The target was a polyketide cyclase from Mycobacteriales, and the site was a largely hydrophobic helical stretch toward its C-terminus.

Target sequence: MIEMEREVTTAVAPDRVFDYLSDFTTTEQWEPATVRTVRISGDGGVGTRYANTSRFAGRTSDLEYEVLGVTPGRSIQLRGHNDSLIAHDIITVTPCEGGSKVTYRIEFAFQGWLRWAEPILRIPVGSLMDNGVRGLQRELAKL

Starting minibinder, 65 residues: SRLVREFVFFFKFFKANVSDELFVPVASAMENDPDGREFLREFEREYPEVYREFMREVARRRAAQ

The predicted pose of the binder on its target:
Amino acid sequence: MIEMEREVTTAVAPDRVFDYLSDFTTTEQWEPATVRTVRISGDGGVGTRYANTSRFAGRTSDLEYEVLGVTPGRSIQLRGHNDSLIAHDIITVTPCEGGSKVTYRIEFAFQGWLRWAEPILRIPVGSLMDNGVRGLQRELAKL
Amino acid sequence: SRLVREFVFFFKFFKANVSDELFVPVASAMENDPDGREFLREFEREYPEVYREFMREVARRRAAQ
């Protein structure tokens, strides 16, 4: 399993940051790898589902995400899946002096024979996370 | 098996840039894992010609390191 975590700081208030990030469709704005993220059911709470299409490692992949847990104003956890990947995204917003700290954690379990390619897959996963951090910093500055 | 067939399709049809990067690390990861060794046995049984091609490429790249 590939586990990675990144942090972003912003001057934006925690409640505004959480409201933005708890809507997973905003990945279309801040995550350069996202082609499309649409809500297919739910209101943003537990059980909300999204259809995601993303570019990864030179290919396009479709995932379905479900919100597994929400601590209002603090954290949201999503599980994404397709035939090749089970993904957990854990987004935490923490108040800090002058604004907020966002911790974005991923846990990617590649399925089938791809589990033996995880040492190499860490490279494009790392790029996805780094590009996401830069995109998120940019989009949060506009709030 | 379905798993072996998916790997063979990937190796034969999408092997351009990705296959070249994956040969040695993937082979090593499979060899170091009991489930990976069983996968390699199934691969050899089901697609012996493709298996020989894959292992030949792994050996060639290991020798060039």
């Amino acid at each position: 399993m590939i586990e990675m975590e990144r942090e972003v700081t912003t001057a934006v208030a925690p409640d505004r940051v959480f409201d933005y990030l708890s809507d997973f469709t905003t990945t279309e704005q801040w995550e350069p790898a996202t082609v499309r993220t649409v809500r297919i059911s739910g209101d943003g709470g537990v059980g909300t589902r999204y259809a995601n299409t993303s570019r990864f490692a030179g290919r396009t992949s479709d995932l379905e995400y479900e919100v597994l847990g929400v601590t209002p104003g603090r954290s949201i956890q999503l599980r994404g899946h397709n035939d090749s990947l089970i993904a957990h995204d854990i987004i935490t917003v923490t108040p800090c002096e002058g604004g907020s700290k966002v911790t974005y954690r991923i846990e990617f379990a590649f399925q089938g024979w791809l589990r033996w390619a995880e040492p190499i897959l860490r490279i494009p996963v790392g790029s996805l996370m780094d590009n996401g951090v830069r995109g998120l910093q940019r989009e949060l500055a506009k709030l | 098996s379905r798993l072996v067939r998916e790997f063979v399709f990937f190796f034969k049809f999408f092997k351009a840039n990705v296959s070249d990067e994956l040969f040695v690390p993937v082979a090593s990861a499979m060899e170091n894992d009991p489930d990976g060794r069983e996968f390699l046995r199934e691969f050899e049984r089901e697609y012996p010609e493709v298996y020989r091609e894959f292992m030949r490429e792994v050996a060639r790249r290991r020798a060039a390191q």

Every structure and outcome here was computed, and nothing was measured.

In the starting model, binder residues F7, F10 and F39 lay against target W113, while A29, M30, D33 and F39 surrounded target W116. Binder D35 paired with target R115, and L22 touched target I120. Each variant was compared with its parent, the best design up to that point, and all changes were in the binder.

F10L replaced a helix 1 phenylalanine that rested on target W113. The change was expected to hurt, and no reliable binding pose emerged. Leucine may have offered too little surface to stand in for the aromatic ring.

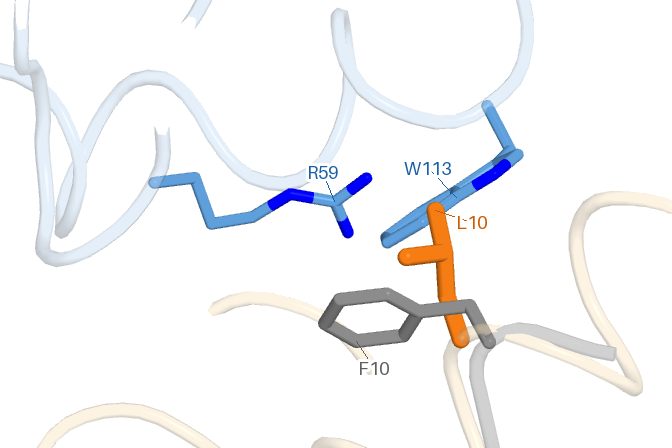
F10L laid onto the parent's pose, with the old side chain gray, the new one orange, and target R59 and W113 blue. Dashes in these pictures mark polar contacts in a single prediction; only those that persist from model to model count as bonds in the text.

R2L removed a positive charge near the start of helix 1, where arginine grazed target D83. The prediction hardly moved. Leucine found no lasting contact, suggesting that the nearby opposite charges had contributed little.

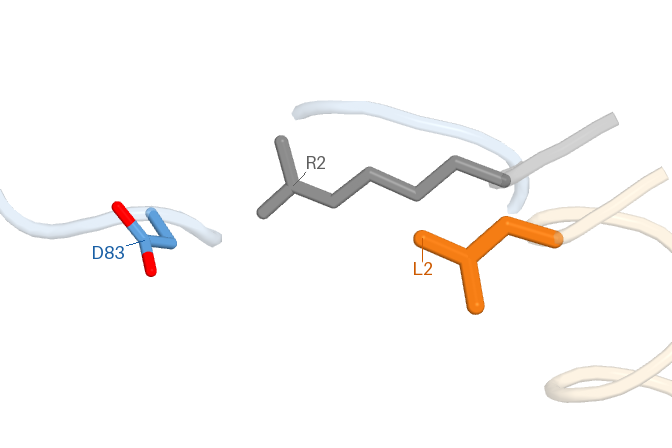
R2L beside target D83.

A29N put an amide on helix 2, where alanine sat against target W116. This was expected to help greatly, and the variant became the parent. Asparagine kept the packing and added a hydrogen bond to the W116 backbone, which probably fixed the helix more precisely than a methyl group could. Elsewhere, binder L3, V18 and V26 gained contacts with target W113, I120 and P119, respectively, while binder L22 left I120.

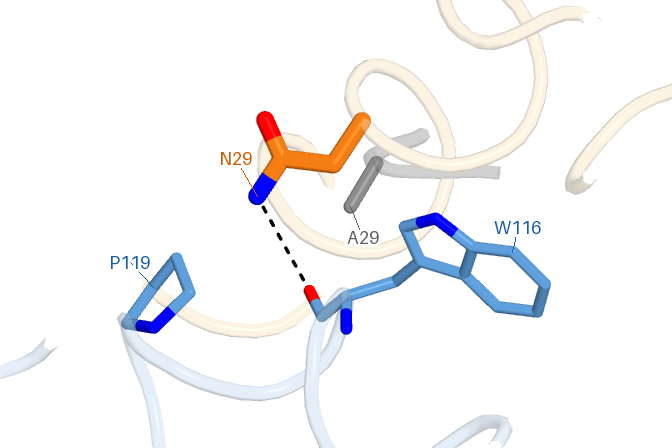
A29N with target W116 and P119.

M30E exchanged a helix 2 methionine lying against target W116 for glutamate. It was expected to hurt badly, and the complex could not be modelled with confidence. A likely reason was the cost of burying a carboxylate where a flexible, nonpolar chain had covered the indole ring.

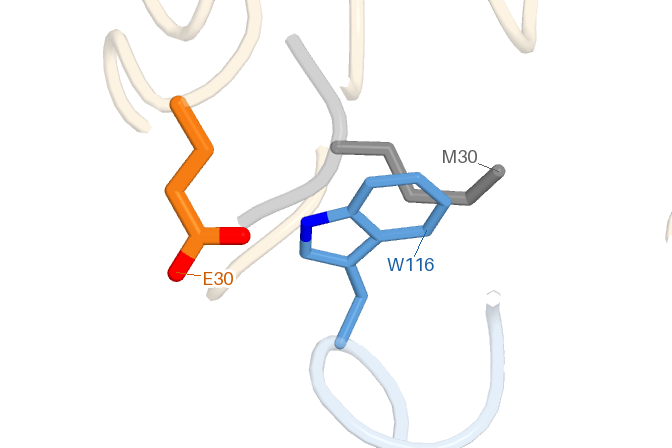
M30E laid onto the parent's pose, with target W116.

F9Q replaced a helix 1 phenylalanine that had no consistent target contact. No real effect was expected. Glutamine made no regular contact either, so the position seemed to lie outside the working interface.

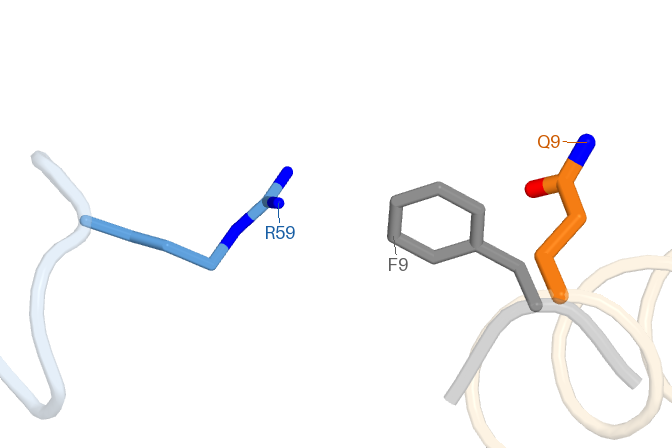
F9Q and target R59.

G36F introduced a large ring in helix 3, where glycine just brushed target W116. The change was expected to hurt severely and left the binder's placement uncertain. There was probably no room for such bulk so close to the tryptophan.

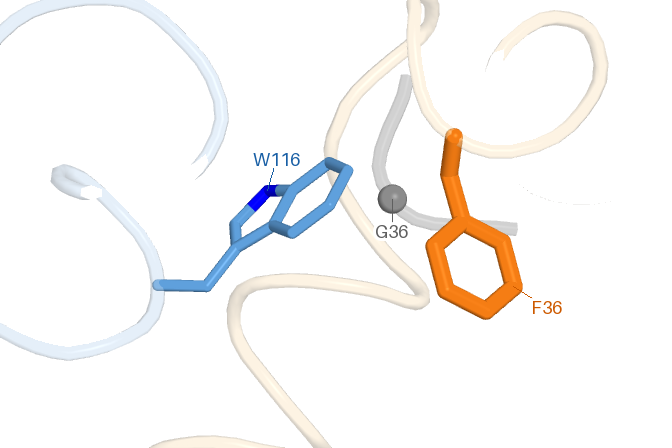
G36F next to target W116.

F39S put a small polar residue in place of the helix 3 ring that touched both target W113 and W116. Losing the ring was expected to hurt a great deal. No dependable pose resulted, plausibly because serine could not supply the hydrophobic surface that the two tryptophans had shared.

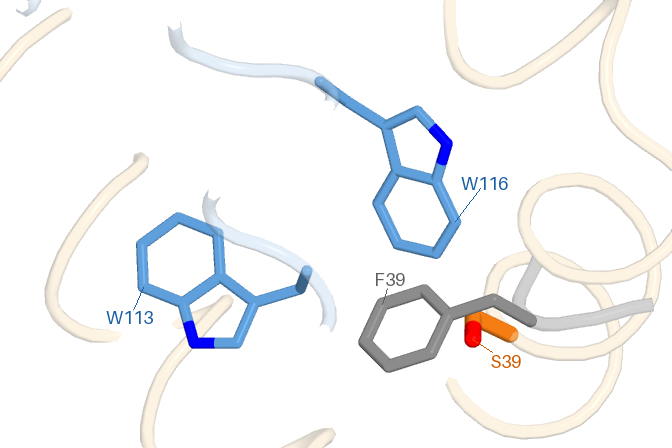
F39S with target W113 and W116.

N29V substituted valine for the asparagine that leaned on target W116 and hydrogen-bonded to its backbone. Valine was expected to hurt sharply, and it gave no trustworthy model of the complex. Although similar in size, its side chain could not form that bond, which likely accounted for much of the loss.

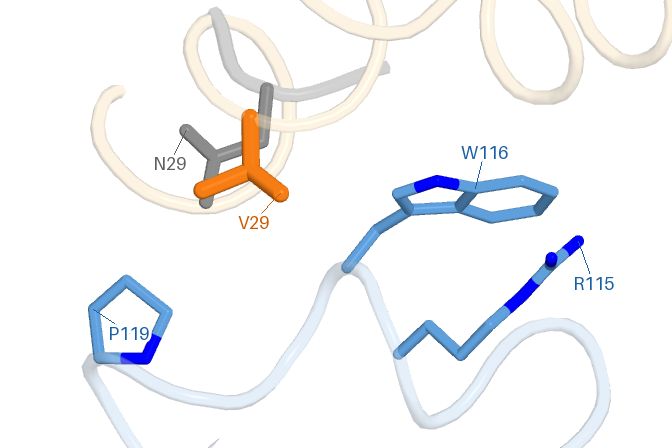
N29V among target R115, W116 and P119.

F7L traded a helix 1 phenylalanine in contact with target W113 for leucine. In this parent, the change was expected to hurt heavily, and the binding pose became unclear. The hold on W113 may have depended here on contact between aromatic rings.

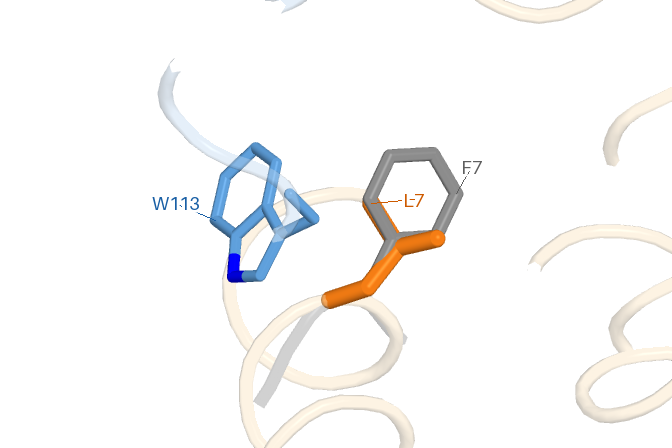
F7L beside target W113.

L3P placed proline near the beginning of helix 1, where leucine touched target W113. It was expected to help and was carried forward with A29N. The P3 backbone formed a hydrogen bond to W113, as did binder E6, and binder D33 gained a salt bridge with target R115. Proline is often comfortable in a helix's first turn, and it may have set the backbone in a useful position.

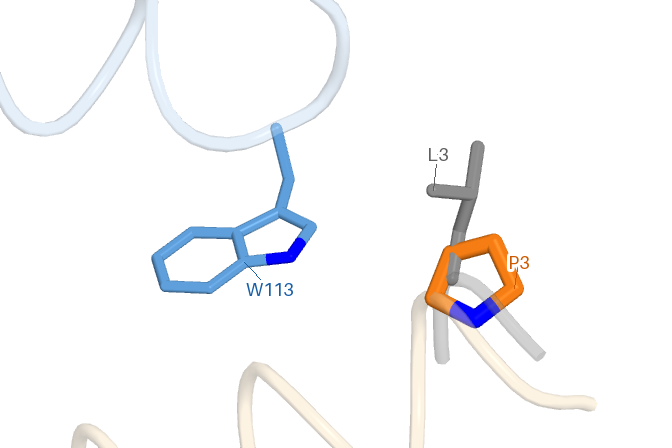
L3P with target W113.

D35Y replaced the helix 3 aspartate that formed a salt bridge with target R115. Tyrosine was expected to hurt. It only skimmed target R115 and W116, and binder D33 lost its own bridge to R115, although binder F14 reached target I120. The added hydrophobic contact apparently could not repay the lost charge pairing.

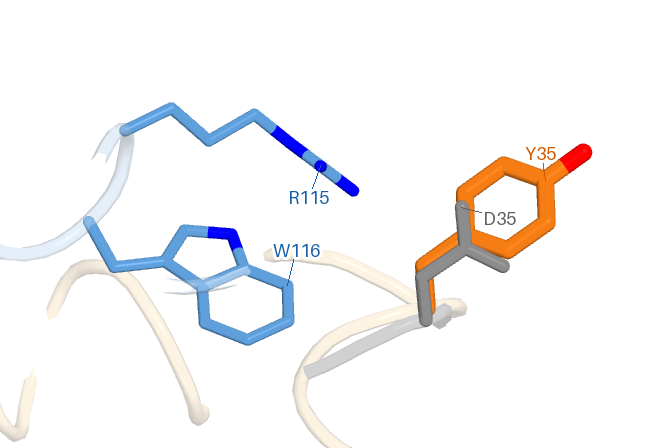
D35Y near target R115 and W116.

N29I set isoleucine where asparagine both touched target W116 and bonded to its backbone. This was expected to hurt greatly. Isoleucine nestled against target W116 and P119, but the hydrogen bond was gone. Binder L22 regained target I120, while binder V26 lost target A117 and binder D33 lost its salt bridge. With alanine, valine and isoleucine all well behind asparagine, the polar bond appeared to matter more than nonpolar bulk.

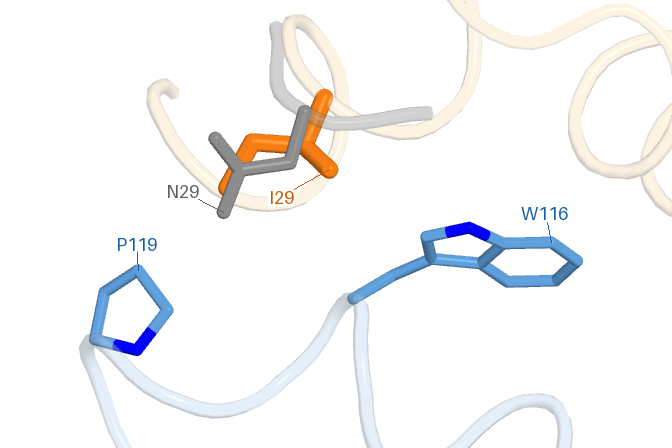
N29I with target W116 and P119.

F7L was then made in the parent carrying L3P+A29N, where the phenylalanine still lay on target W113. This time it was expected to make little difference. Leucine kept the W113 contact, and binder F9, F10 and F13 picked up target R59, L121 and A57, respectively, while binder V18 lost target I120. The two parents differed only by L3P, so the added hydrogen bonds to W113 may have made the ring dispensable. The parent retained F7.

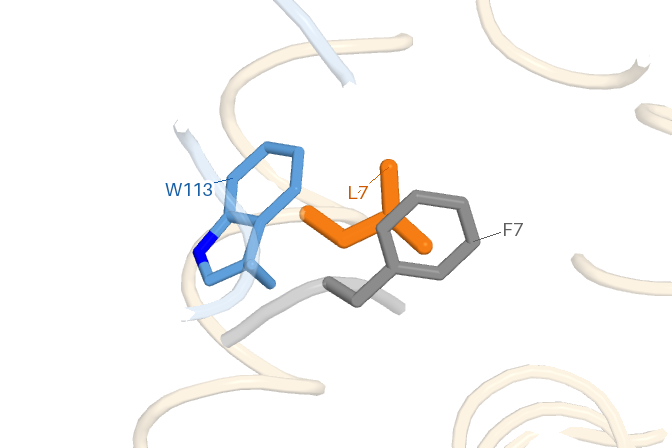
F7L and target W113.

G36P put proline at the helix 3 glycine that lightly touched target W116. It was expected to hurt badly, and no convincing pose was found. Proline might have crowded the tryptophan or distorted the backbone. Together with G36F, this suggested a tight spot best left to glycine.

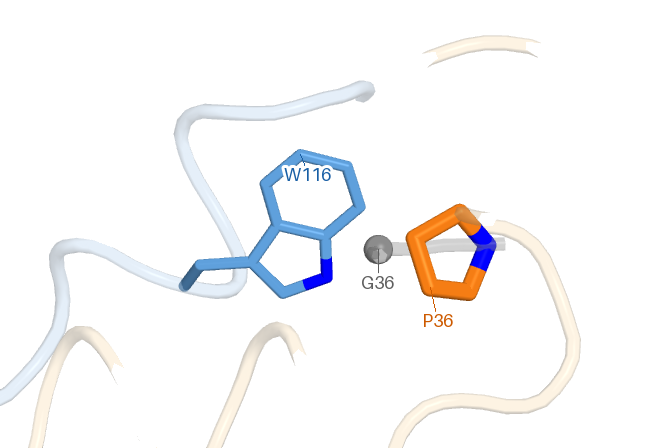
G36P beside target W116.

L22Y enlarged a helix 2 leucine that, in this parent, rested against target I123. The expected effect was neutral, and leucine stayed. Tyrosine reached both target I120 and I123, binder F13 and F14 met target A57, and F14 gained I120 as binder V18 lost it. These extra contacts did not explain the flat result.

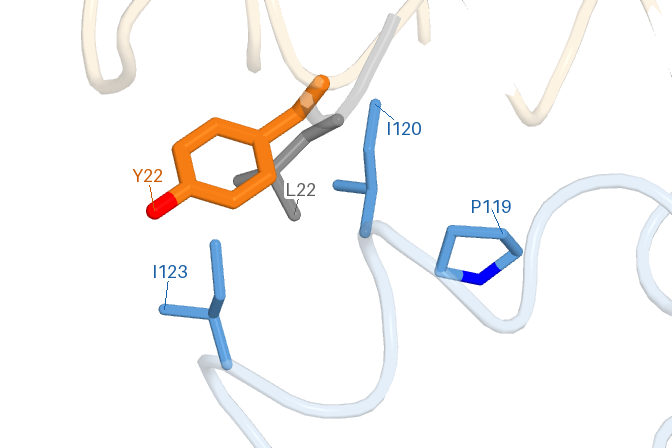
L22Y with target P119, I120 and I123.

D35E lengthened the acidic side chain paired with target R115. It was expected neither to help nor to hurt, and was not kept. Glutamate preserved the salt bridge. Set beside D35Y, this implied that charge mattered more than exact length.

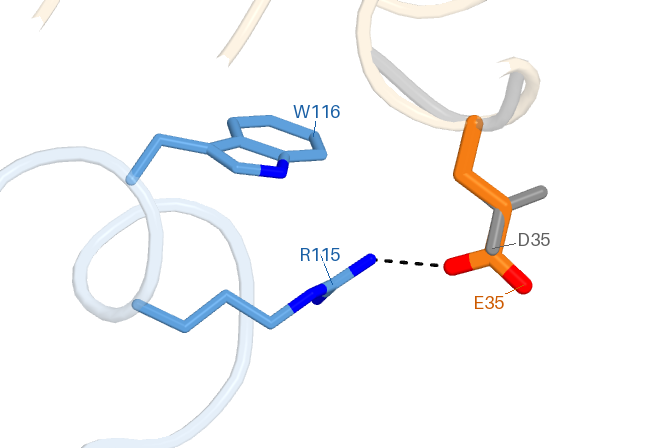
D35E near target R115 and W116.

F14M exchanged a helix 1 phenylalanine with no stable target contact for methionine. The change was expected to help, and it joined the parent. Methionine settled against target I120, and binder L22 gained target P119. A flexible, unbranched chain probably fitted this hydrophobic surface more readily than a rigid ring.

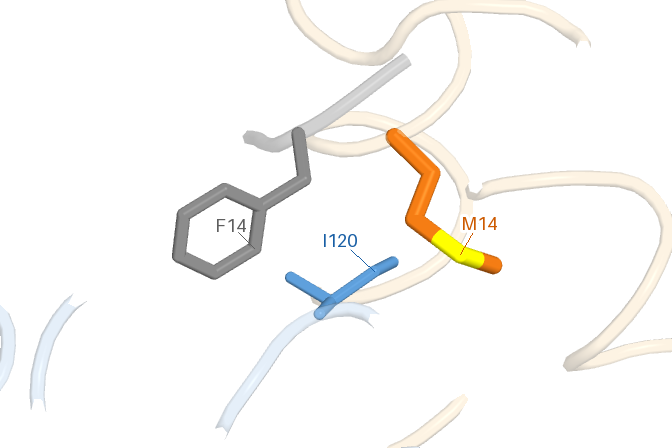
F14M next to target I120.

E6R reversed the charge of a helix 1 glutamate that lay against target W113 and hydrogen-bonded to it. Predicted binding stayed about level, so the parent kept glutamate. Arginine lost the bond but still touched the ring, suggesting that this particular bond was not essential.

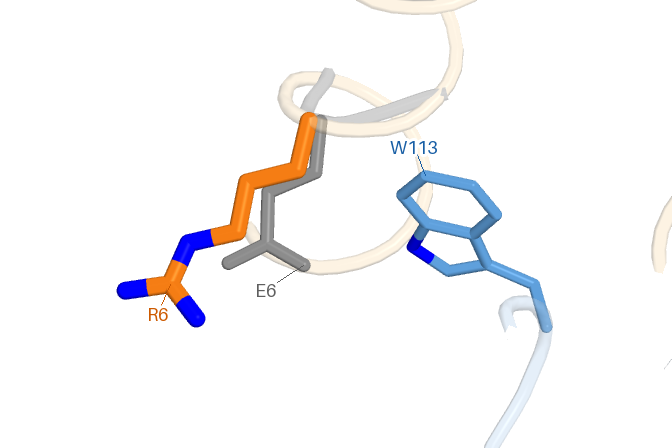
E6R with target W113.

The best design in the series was L3P+F14M+A29N. Together, these changes were expected to help greatly relative to the start, and the interface was predicted with confidence.

Final sequence: SRPVREFVFFFKFMKANVSDELFVPVASNMENDPDGREFLREFEREYPEVYREFMREVARRRAAQ

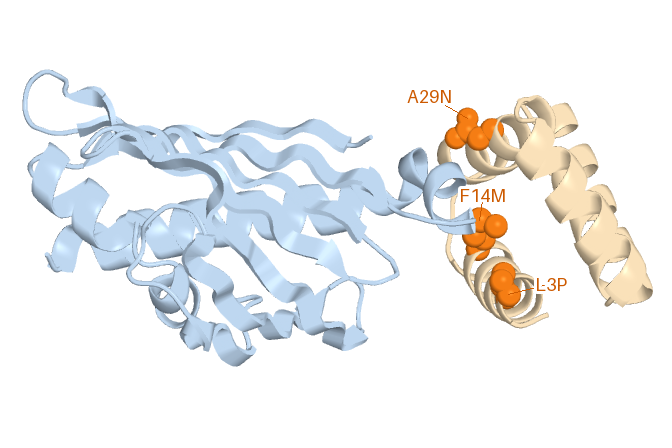
The whole final complex, with the target pale blue, the binder pale orange, and side chains that differ from the start as orange spheres.

The predictions favored a binder that enclosed target W113 and W116 in hydrophobic side chains and secured them with hydrogen bonds. Around W116, that meant asparagine at binder position 29 to reach the target backbone, methionine at 30, glycine at 36, and phenylalanine at 39 spanning both tryptophans. Around W113, it meant proline at binder position 3 and phenylalanine at 7 and 10, with leucine tolerated at 7 only once the proline was present.

Beside this core, the models preferred an acid of either length at binder position 35 for target R115, which binder D33 also engaged. They favored methionine at 14 for target I120, with binder V18, L22, P25 and V26 covering the patch around target P119 and I120. Binder positions 2, 6, 9 and 22 tolerated the changes tried, without benefit. The changes to avoid, by these predictions, were a nonpolar residue at 29, an acid at 30, bulk or proline at 36, loss of the ring at 10 or 39, and loss of the negative charge at 35.